The target is the ribosomal silencing factor RsfS from Bacillota.

Target sequence: MTDSKTLVREIVKVLDEKKAMNIVAIETEEVTIVSDFFVIASGMSNTHTKSLADDVEYEIKKRLGIDPEHIEGRATGWILLDYGSVIVHVFQQESREYYNLERLWTDAKVFDISDILTQD

Starting minibinder: RNFAGLSKEEVIEKIENKIRILEERRDELTAEEIIEIIKEGEQIAKDHGLDFPRMLKILLEYVQKNGDKHKDEVIDLMIFLFKDMLAQARAQ

A model of the two together, with the target as the first chain:
């Protein structure tokens, strides 16, 4: 059984490898009982956003043998992959700014992923 | 709070009405009304085999704990999520 931190880190690796923008991991366990982490990232376009979600699903299955429990929003600017303990949010960048999901959890701890990211 | 007897068209209309309320009456909605909207959406999904968005469950817990804190963001997210549920209902 893969723990949530390992799952988060591998999801972030995939997103970084596939050139997702503004990747953030938020520890949600102290603010909701539904999940332990959110991973939030942006695609440059609706096409890139969809590709990022597809790549996460494919690569996490390949690397860890894990499927999401649910996937939502594939035809929109916000795609959600629900891995139970980890929920991945892939937004087209303009949608991310509009919905401002992160504002709901501004008090939550940010999970340090700086050692994974190669974006500068 | 049983929606099993609704036709497909009635289900669509119920979801459309929730979206309309969220769009048109956002300033007037109380936390209690927001909670009711989410719970009814969940019951409709259960009764009609729709996938209920995980993020709506998270928002339900958020509003239950925080009241109307960040209400505009909550409502915008709810509108998006109910539109996804509406698309599922129409596709059936």
């Amino acid at each position: 059984m893969t723990d949530s931190k390992t799952l988060v880190r591998e999801i972030v690796k995939v997103l970084d490898e596939k050139k997702a923008m503004n990747i953030v991991a938020i520890e949600t366990e102290e603010v909701t009982i539904v999940s332990d982490f959110f991973v939030i990232a942006s695609g440059m376009s609706n096409t890139h956003t969809k590709s990022l979600a597809d790549d996460v699903e494919y690569e996490i299955k390949k690397r860890l043998g894990i499927d999401p429990e649910h996937i939502e929003g594939r035809a929109t600017g916000w795609i959600l992959l629900d891995y139970g303990s980890v929920i991945v949010h892939v937004f087209q960048q303009e949608s991310r700014e509009y919905y401002n999901l992160e504002r709901l959890w501004t008090d939550a701890k940010v999970f340090d992923i700086s050692d994974i990211l190669t974006q500068d | 709070r049983n929606f099993a007897g609704l036709s497909k068209e009635e289900v669509i209309e119920k979801i459309e009405n929730k979206i309309r309320i969220l769009e048109e009456r956002r300033d007037e909605l109380t936390a209690e009304e927001i909670i009711e909207i989410i719970k009814e959406g969940e019951q409709i999904a259960k009764d009609h085999g729709l996938d209920f968005p995980r993020m709506l469950k998270i928002l339900l817990e958020y509003v239950q704990k925080n009241g109307d804190k960040h209400k505009d963001e909550v409502i915008d997210l709810m509108i998006f999520l109910f539109k996804d549920m509406l698309a599922q209902a129409r596709a059936q």

Every structure and every change in binding described here comes from computation, not from measurement.

## Glu73Ser and Phe80Tyr

In binder helix 4, Glu73 forms a salt bridge with target Arg103, while Phe80 rests against target Thr76, Trp78 and Tyr99. What do Glu73Ser and Phe80Tyr together do to the interaction?

Result: Nothing notable is predicted, so the starting design remains the baseline. Ser73 hydrogen-bonds to target Arg103, and Tyr80 to target Thr76 while keeping both aromatic neighbours. Retaining the same partners may explain the tie.

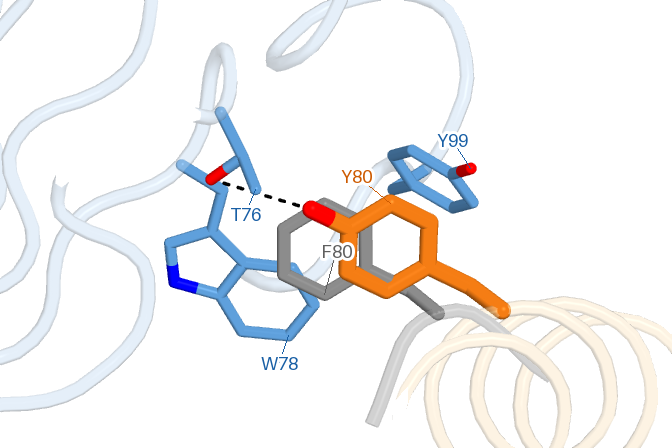
Phe80Tyr, with the old side chain gray, the new one orange, and target Thr76, Trp78 and Tyr99 blue. Each close-up shows one of several predicted models, with close polar atoms joined by dashes; the discussion ignores those that don't recur across predictions.

## Arg54Met and Glu61Tyr

In binder helix 3, Arg54 pairs with target Asp82 and hydrogen-bonds to the backbone of Val34 and Gly84. Binder Glu61 hydrogen-bonds to target Thr32 and Ile33. Is a mutant with Arg54Met and Glu61Tyr expected to keep, gain or lose binding?

Result: It is expected to keep it, and the baseline stands. Met54 lies against target Leu80, and Tyr61 against target Ile33 and Val34. Hydrophobic contact may compensate for the lost polar bonds.

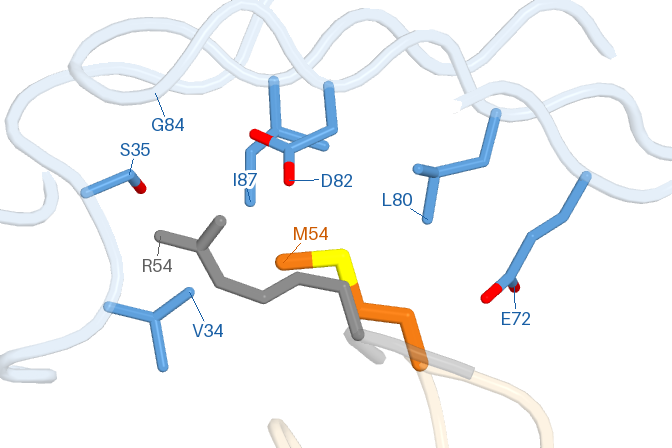
Arg54Met among target residues including Val34, Glu72, Leu80 and Asp82.

## Leu59Met and Glu61Asp

Binder Leu59, also in helix 3, only grazes target Leu104, while Glu61 bonds to target Thr32 and Ile33. Is there any binding penalty from Leu59Met with Glu61Asp?

Result: None is predicted, and no bonus either, so neither edit is kept. The shorter Asp61 preserves both hydrogen bonds. Met59 settles against target Leu104 and Trp105, with no evident net benefit.

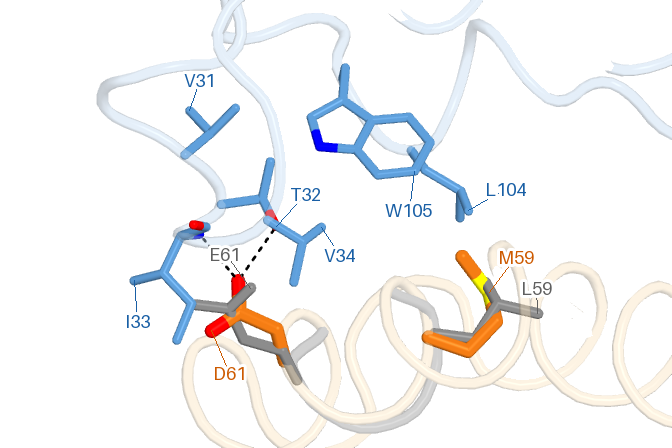
Leu59Met and Glu61Asp with target Thr32, Ile33, Leu104 and Trp105.

## Pro53Asn

Pro53, early in binder helix 3, makes only glancing contact with target Glu72. Could Pro53Asn boost binding?

Result: No, computed binding stays level and the baseline is unchanged. Asn53 hydrogen-bonds to target Glu72, but that bond may merely replace ones made with water.

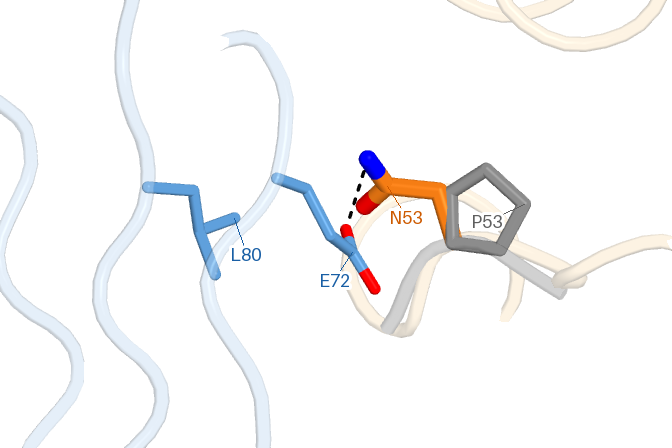
Pro53Asn near target Glu72 and Leu80.

## Gln64Glu and Lys65Ser

Farther along binder helix 3, Gln64 has no lasting target contact, and Lys65 just brushes target Val31 and Thr32. Would a mutant with Gln64Glu and Lys65Ser bind more weakly or more strongly than the baseline?

Result: More strongly, by prediction, and it becomes the baseline. Neither new residue holds onto the target. Contacts shift elsewhere, with binder Arg54 reaching target Leu80, but they do not clearly explain the gain, and neither edit can be credited alone.

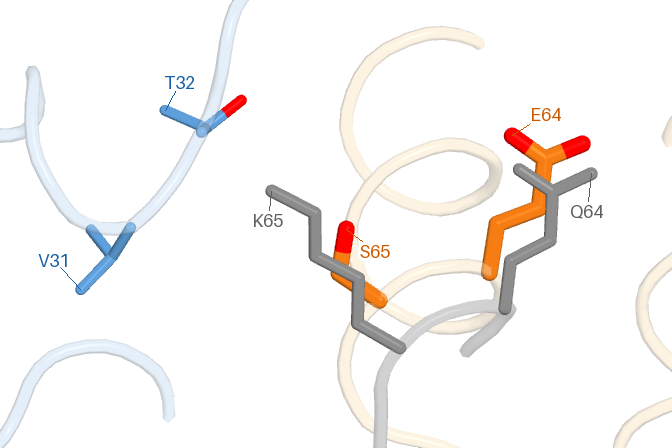
Gln64Glu and Lys65Ser with target Val31 and Thr32.

## Met55Val

Met55 in binder helix 3 nestles against target Trp78, Leu80 and Leu101, and its backbone bonds to target Glu72. Is Met55Val worth making?

Result: Probably not; binding is predicted to fall, so methionine stays. Of those partners, Val55 keeps only Trp78. A short, branched side chain probably cannot span this hydrophobic patch.

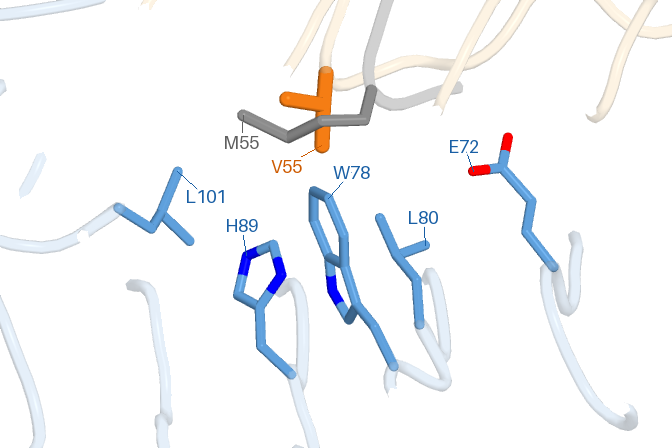
Met55Val with target Glu72, Trp78, Leu80 and Leu101.

## Phe80Lys

The ring of Phe80, in binder helix 4, lies against target Thr76, Trp78 and Tyr99. What does Phe80Lys do to the interaction?

Result: It tightens the modelled interaction and joins the baseline. Lys80 runs alongside target Tyr98 and Tyr99 and hydrogen-bonds to the Tyr98 backbone. Lysine seems to suit this spot because its carbon chain can cover aromatic rings while its amino group reaches a carbonyl. Elsewhere, binder Tyr62 and Asn66 pick up target Val31.

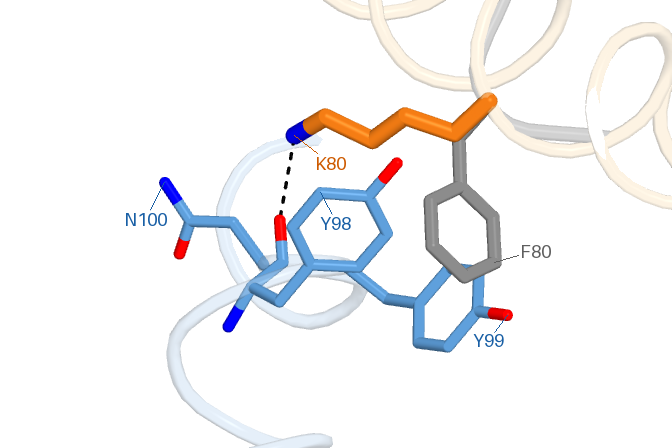
Phe80Lys, with the old binder laid onto the new pose, beside target Tyr98, Tyr99 and Asn100.

## Leu81Tyr

Leu81 in binder helix 4 leans on target Trp78. Is the Leu81Tyr mutant expected to keep, gain or lose binding?

Result: It is expected to lose a great deal, and is dropped. Tyr81 still meets target Trp78, but binder Lys80 no longer lies against target Tyr98, and binder Asp84 loses its bond to target Tyr99. The bulkier ring may push its neighbours out of position.

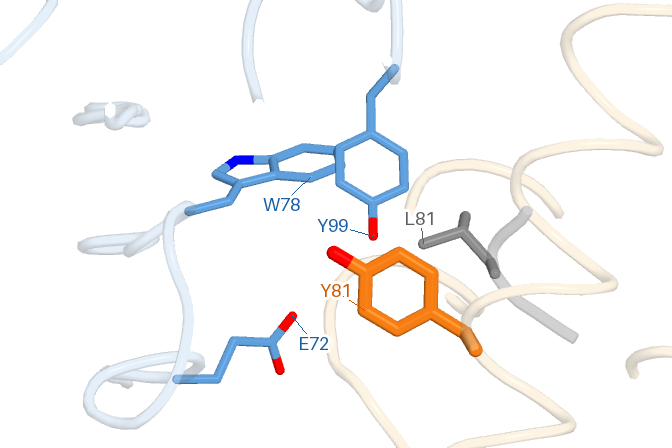
Leu81Tyr with target Glu72, Trp78 and Tyr99.

## Glu61Leu and Leu77Glu

Binder Glu61 now sits against target Ile33 and Val34, while Leu77 in binder helix 4 touches target Tyr99. Is there any penalty from Glu61Leu with Leu77Glu?

Result: Yes, a large predicted penalty, and both edits are discarded. The mutant cannot be placed reliably on the target, so its contacts are unknown. Burying a charge at position 77 is a plausible cause, though the two edits cannot be separated.

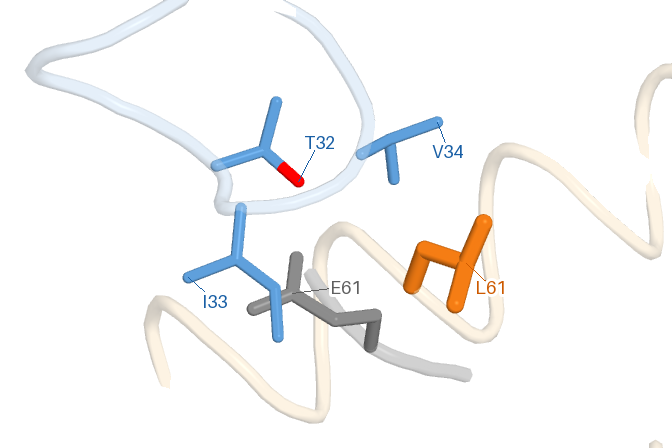
Glu61Leu with target Thr32, Ile33 and Val34.

## Leu77Val

Binder Leu77 again starts in contact with target Tyr99. Could Leu77Val boost binding?

Result: No, it reduces predicted binding, and leucine stays. Val77 only skims target Tyr99 and Leu104, which suggests that this position needs reach as well as a nonpolar side chain.

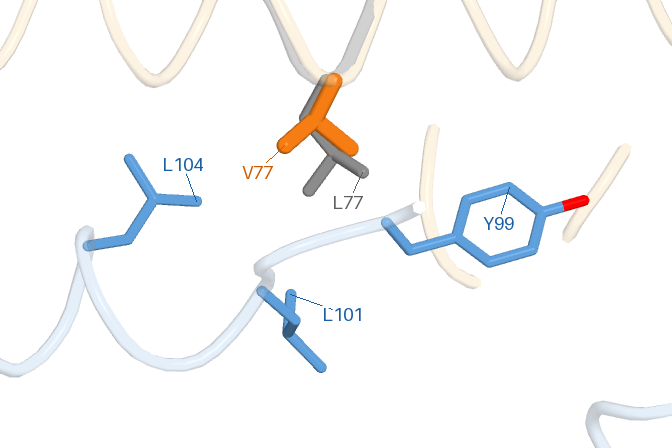
Leu77Val with target Tyr99, Leu101 and Leu104.

## Asp68Gly

Asp68, in the loop between binder helices 3 and 4, has no stable partner on the target. Would Asp68Gly make binding weaker or stronger?

Result: Probably neither; the predictions are roughly equal and the baseline stands. Gly68 also stays clear of the target, so there seems little to gain or lose.

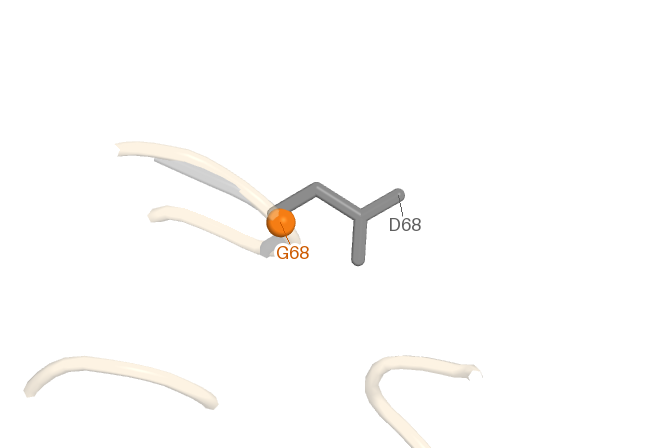
Asp68Gly, with no target residue near enough to draw.

## Ile35Met

Ile35 lies in binder helix 2, away from the interface. Is Ile35Met worth making?

Result: Not for binding; no change is expected, and the edit is left out. Met35 does not engage the target either, which fits the neutral outcome.

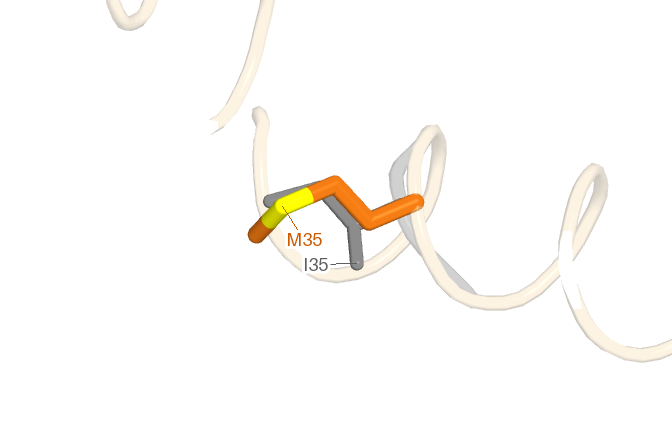
Ile35Met, with no target residue within drawing range.

## Ser65Lys and His70Asn

Binder Ser65 has no regular target contact, while His70, in the following loop, touches target Leu104 and hydrogen-bonds to Asp107. What do Ser65Lys and His70Asn do to the interaction?

Result: Nothing notable; the modelled interaction holds, as does the baseline. The restored Lys65 meets target Val31 and bonds to the Glu30 backbone, while Asn70 keeps target Leu104 but gives up Asp107. The effects may cancel, or both may be small.

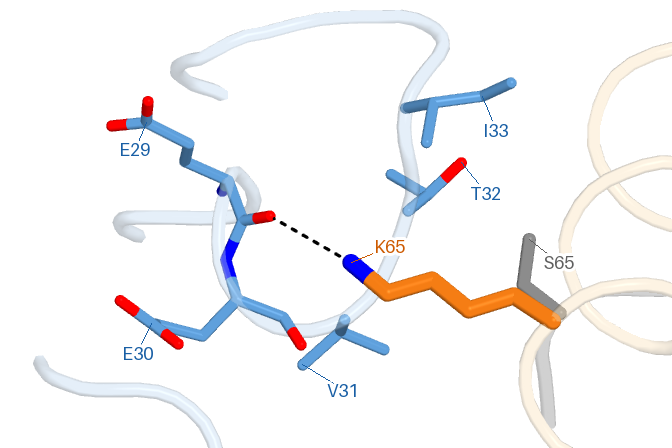
Ser65Lys beside target Glu29 through Ile33.

## Phe52Arg

Phe52, in the loop before binder helix 3, scarcely reaches target Glu72. Is the Phe52Arg mutant expected to keep, gain or lose binding?

Result: It is expected to gain a great deal, and becomes the baseline. Arg52 lies on target Thr76 and hydrogen-bonds to Tyr99. Neighbouring binder Asp51 bonds to the backbone of target Gly73, though it also nears the like charge of Glu72. A long side chain with a polar tip probably turns this loop into an extra anchor.

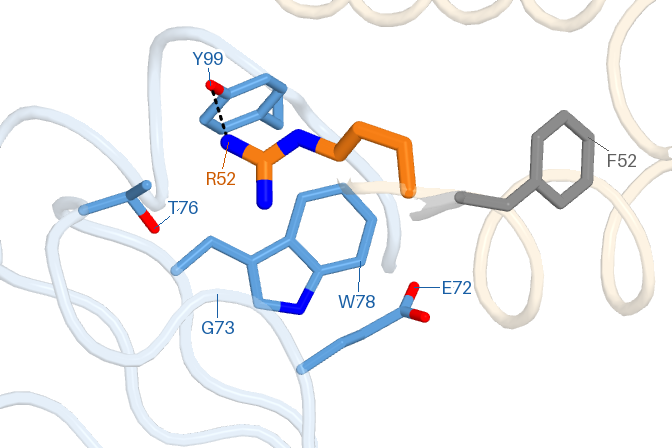
Phe52Arg, with the old binder laid onto the new pose, near target Glu72, Gly73, Thr76 and Tyr99.

## Lys80Phe

Binder Lys80 contacts target Tyr98 and Tyr99 and bonds to the Tyr98 backbone. Is there any penalty from Lys80Phe, which restores the starting residue?

Result: Yes, the computed penalty is large, so lysine stays. Phe80 rests on target Trp78 and Tyr99 without the backbone bond, and binder Arg52 loses its bond to target Tyr99. The ring may compete with the arginine for this part of the surface.

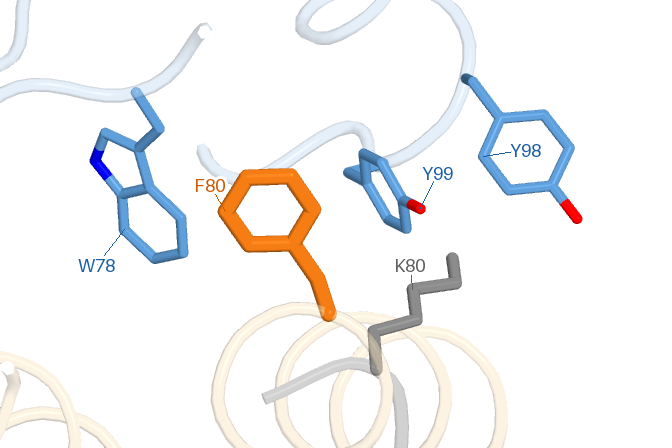
Lys80Phe with target Trp78, Tyr98 and Tyr99.

## Tyr62Leu and Val74Phe

Tyr62 in binder helix 3 touches target Val31, Leu104 and Trp105 and bonds to the Leu104 backbone. Val74 in binder helix 4 also touches target Leu104. Could Tyr62Leu with Val74Phe boost binding?

Result: No, predicted binding drops, and neither edit is kept. Both new residues meet target Leu104, and Leu62 retains Trp105, but it loses Val31 and the hydrogen bond. That loss, crowding by Phe74, or both could be responsible.

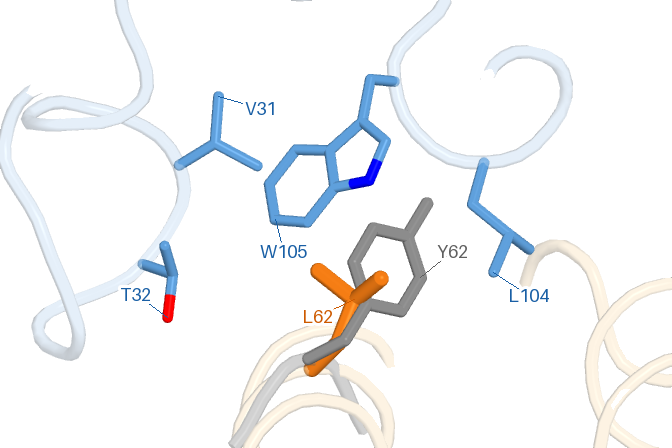
Tyr62Leu with target Val31, Thr32, Leu104 and Trp105.

## Tyr62Trp and Lys80Trp

Binder Tyr62 and Lys80 each bond to the target backbone, at Leu104 and Tyr98 respectively. Would Tyr62Trp with Lys80Trp make binding weaker or stronger?

Result: Much weaker, by prediction, and the baseline stands. Trp62 covers target Leu104 and Trp105, and Trp80 spreads over target Thr76, Gly77, Trp78 and Tyr99. Both backbone bonds vanish, as does the bond from binder Arg52 to target Tyr99. Aromatic bulk apparently cannot replace them, though each edit's share is unknown.

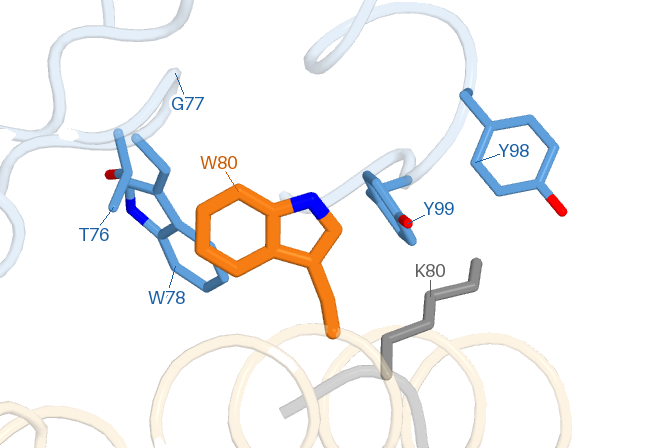
Lys80Trp with target Thr76, Gly77, Trp78, Tyr98 and Tyr99.

## What RsfS wants from a binder

The best design carries Phe52Arg, Gln64Glu, Lys65Ser and Phe80Lys. It is predicted to bind far better than the start, and its interface is modelled with confidence.

Final sequence: RNFAGLSKEEVIEKIENKIRILEERRDELTAEEIIEIIKEGEQIAKDHGLDRPRMLKILLEYVESNGDKHKDEVIDLMIKLFKDMLAQARAQ

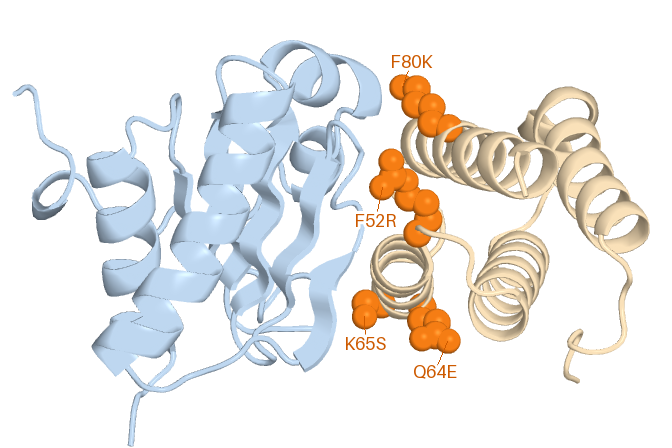
The final complex, with the target pale blue, the binder pale orange and the side chains that differ from the start as orange spheres.

The predictions favor a hydrophobic centre on binder helices 3 and 4, with closely matched side-chain sizes. Met55 reaches target Trp78 and Leu80, Leu77 covers target Tyr99 and Leu101, and Leu81 fits against target Trp78. Binder Ile58, never varied, meets target Phe38, Ile87 and Trp105. Binder Tyr62 and Val74 share target Leu104, although the evidence for them comes only from paired edits.

Around that centre, the predictions favor long side chains that both pack and donate hydrogen bonds: binder Arg52 to target Tyr99, and binder Lys80 to the backbone of target Tyr98. Binder Glu64 and Ser65 help as a pair, for unclear reasons. The salt bridges from binder Arg54 and Glu73 appear replaceable, at least in the pairs tried.

The predictions disfavor shortening binder position 55 or 77 to valine, enlarging 81 to tyrosine, and exchanging Lys80 for an aromatic ring. Paired edits also suggest, less certainly, avoiding a negative charge at 77 and any replacement of Tyr62 that gives up its hydrogen bond.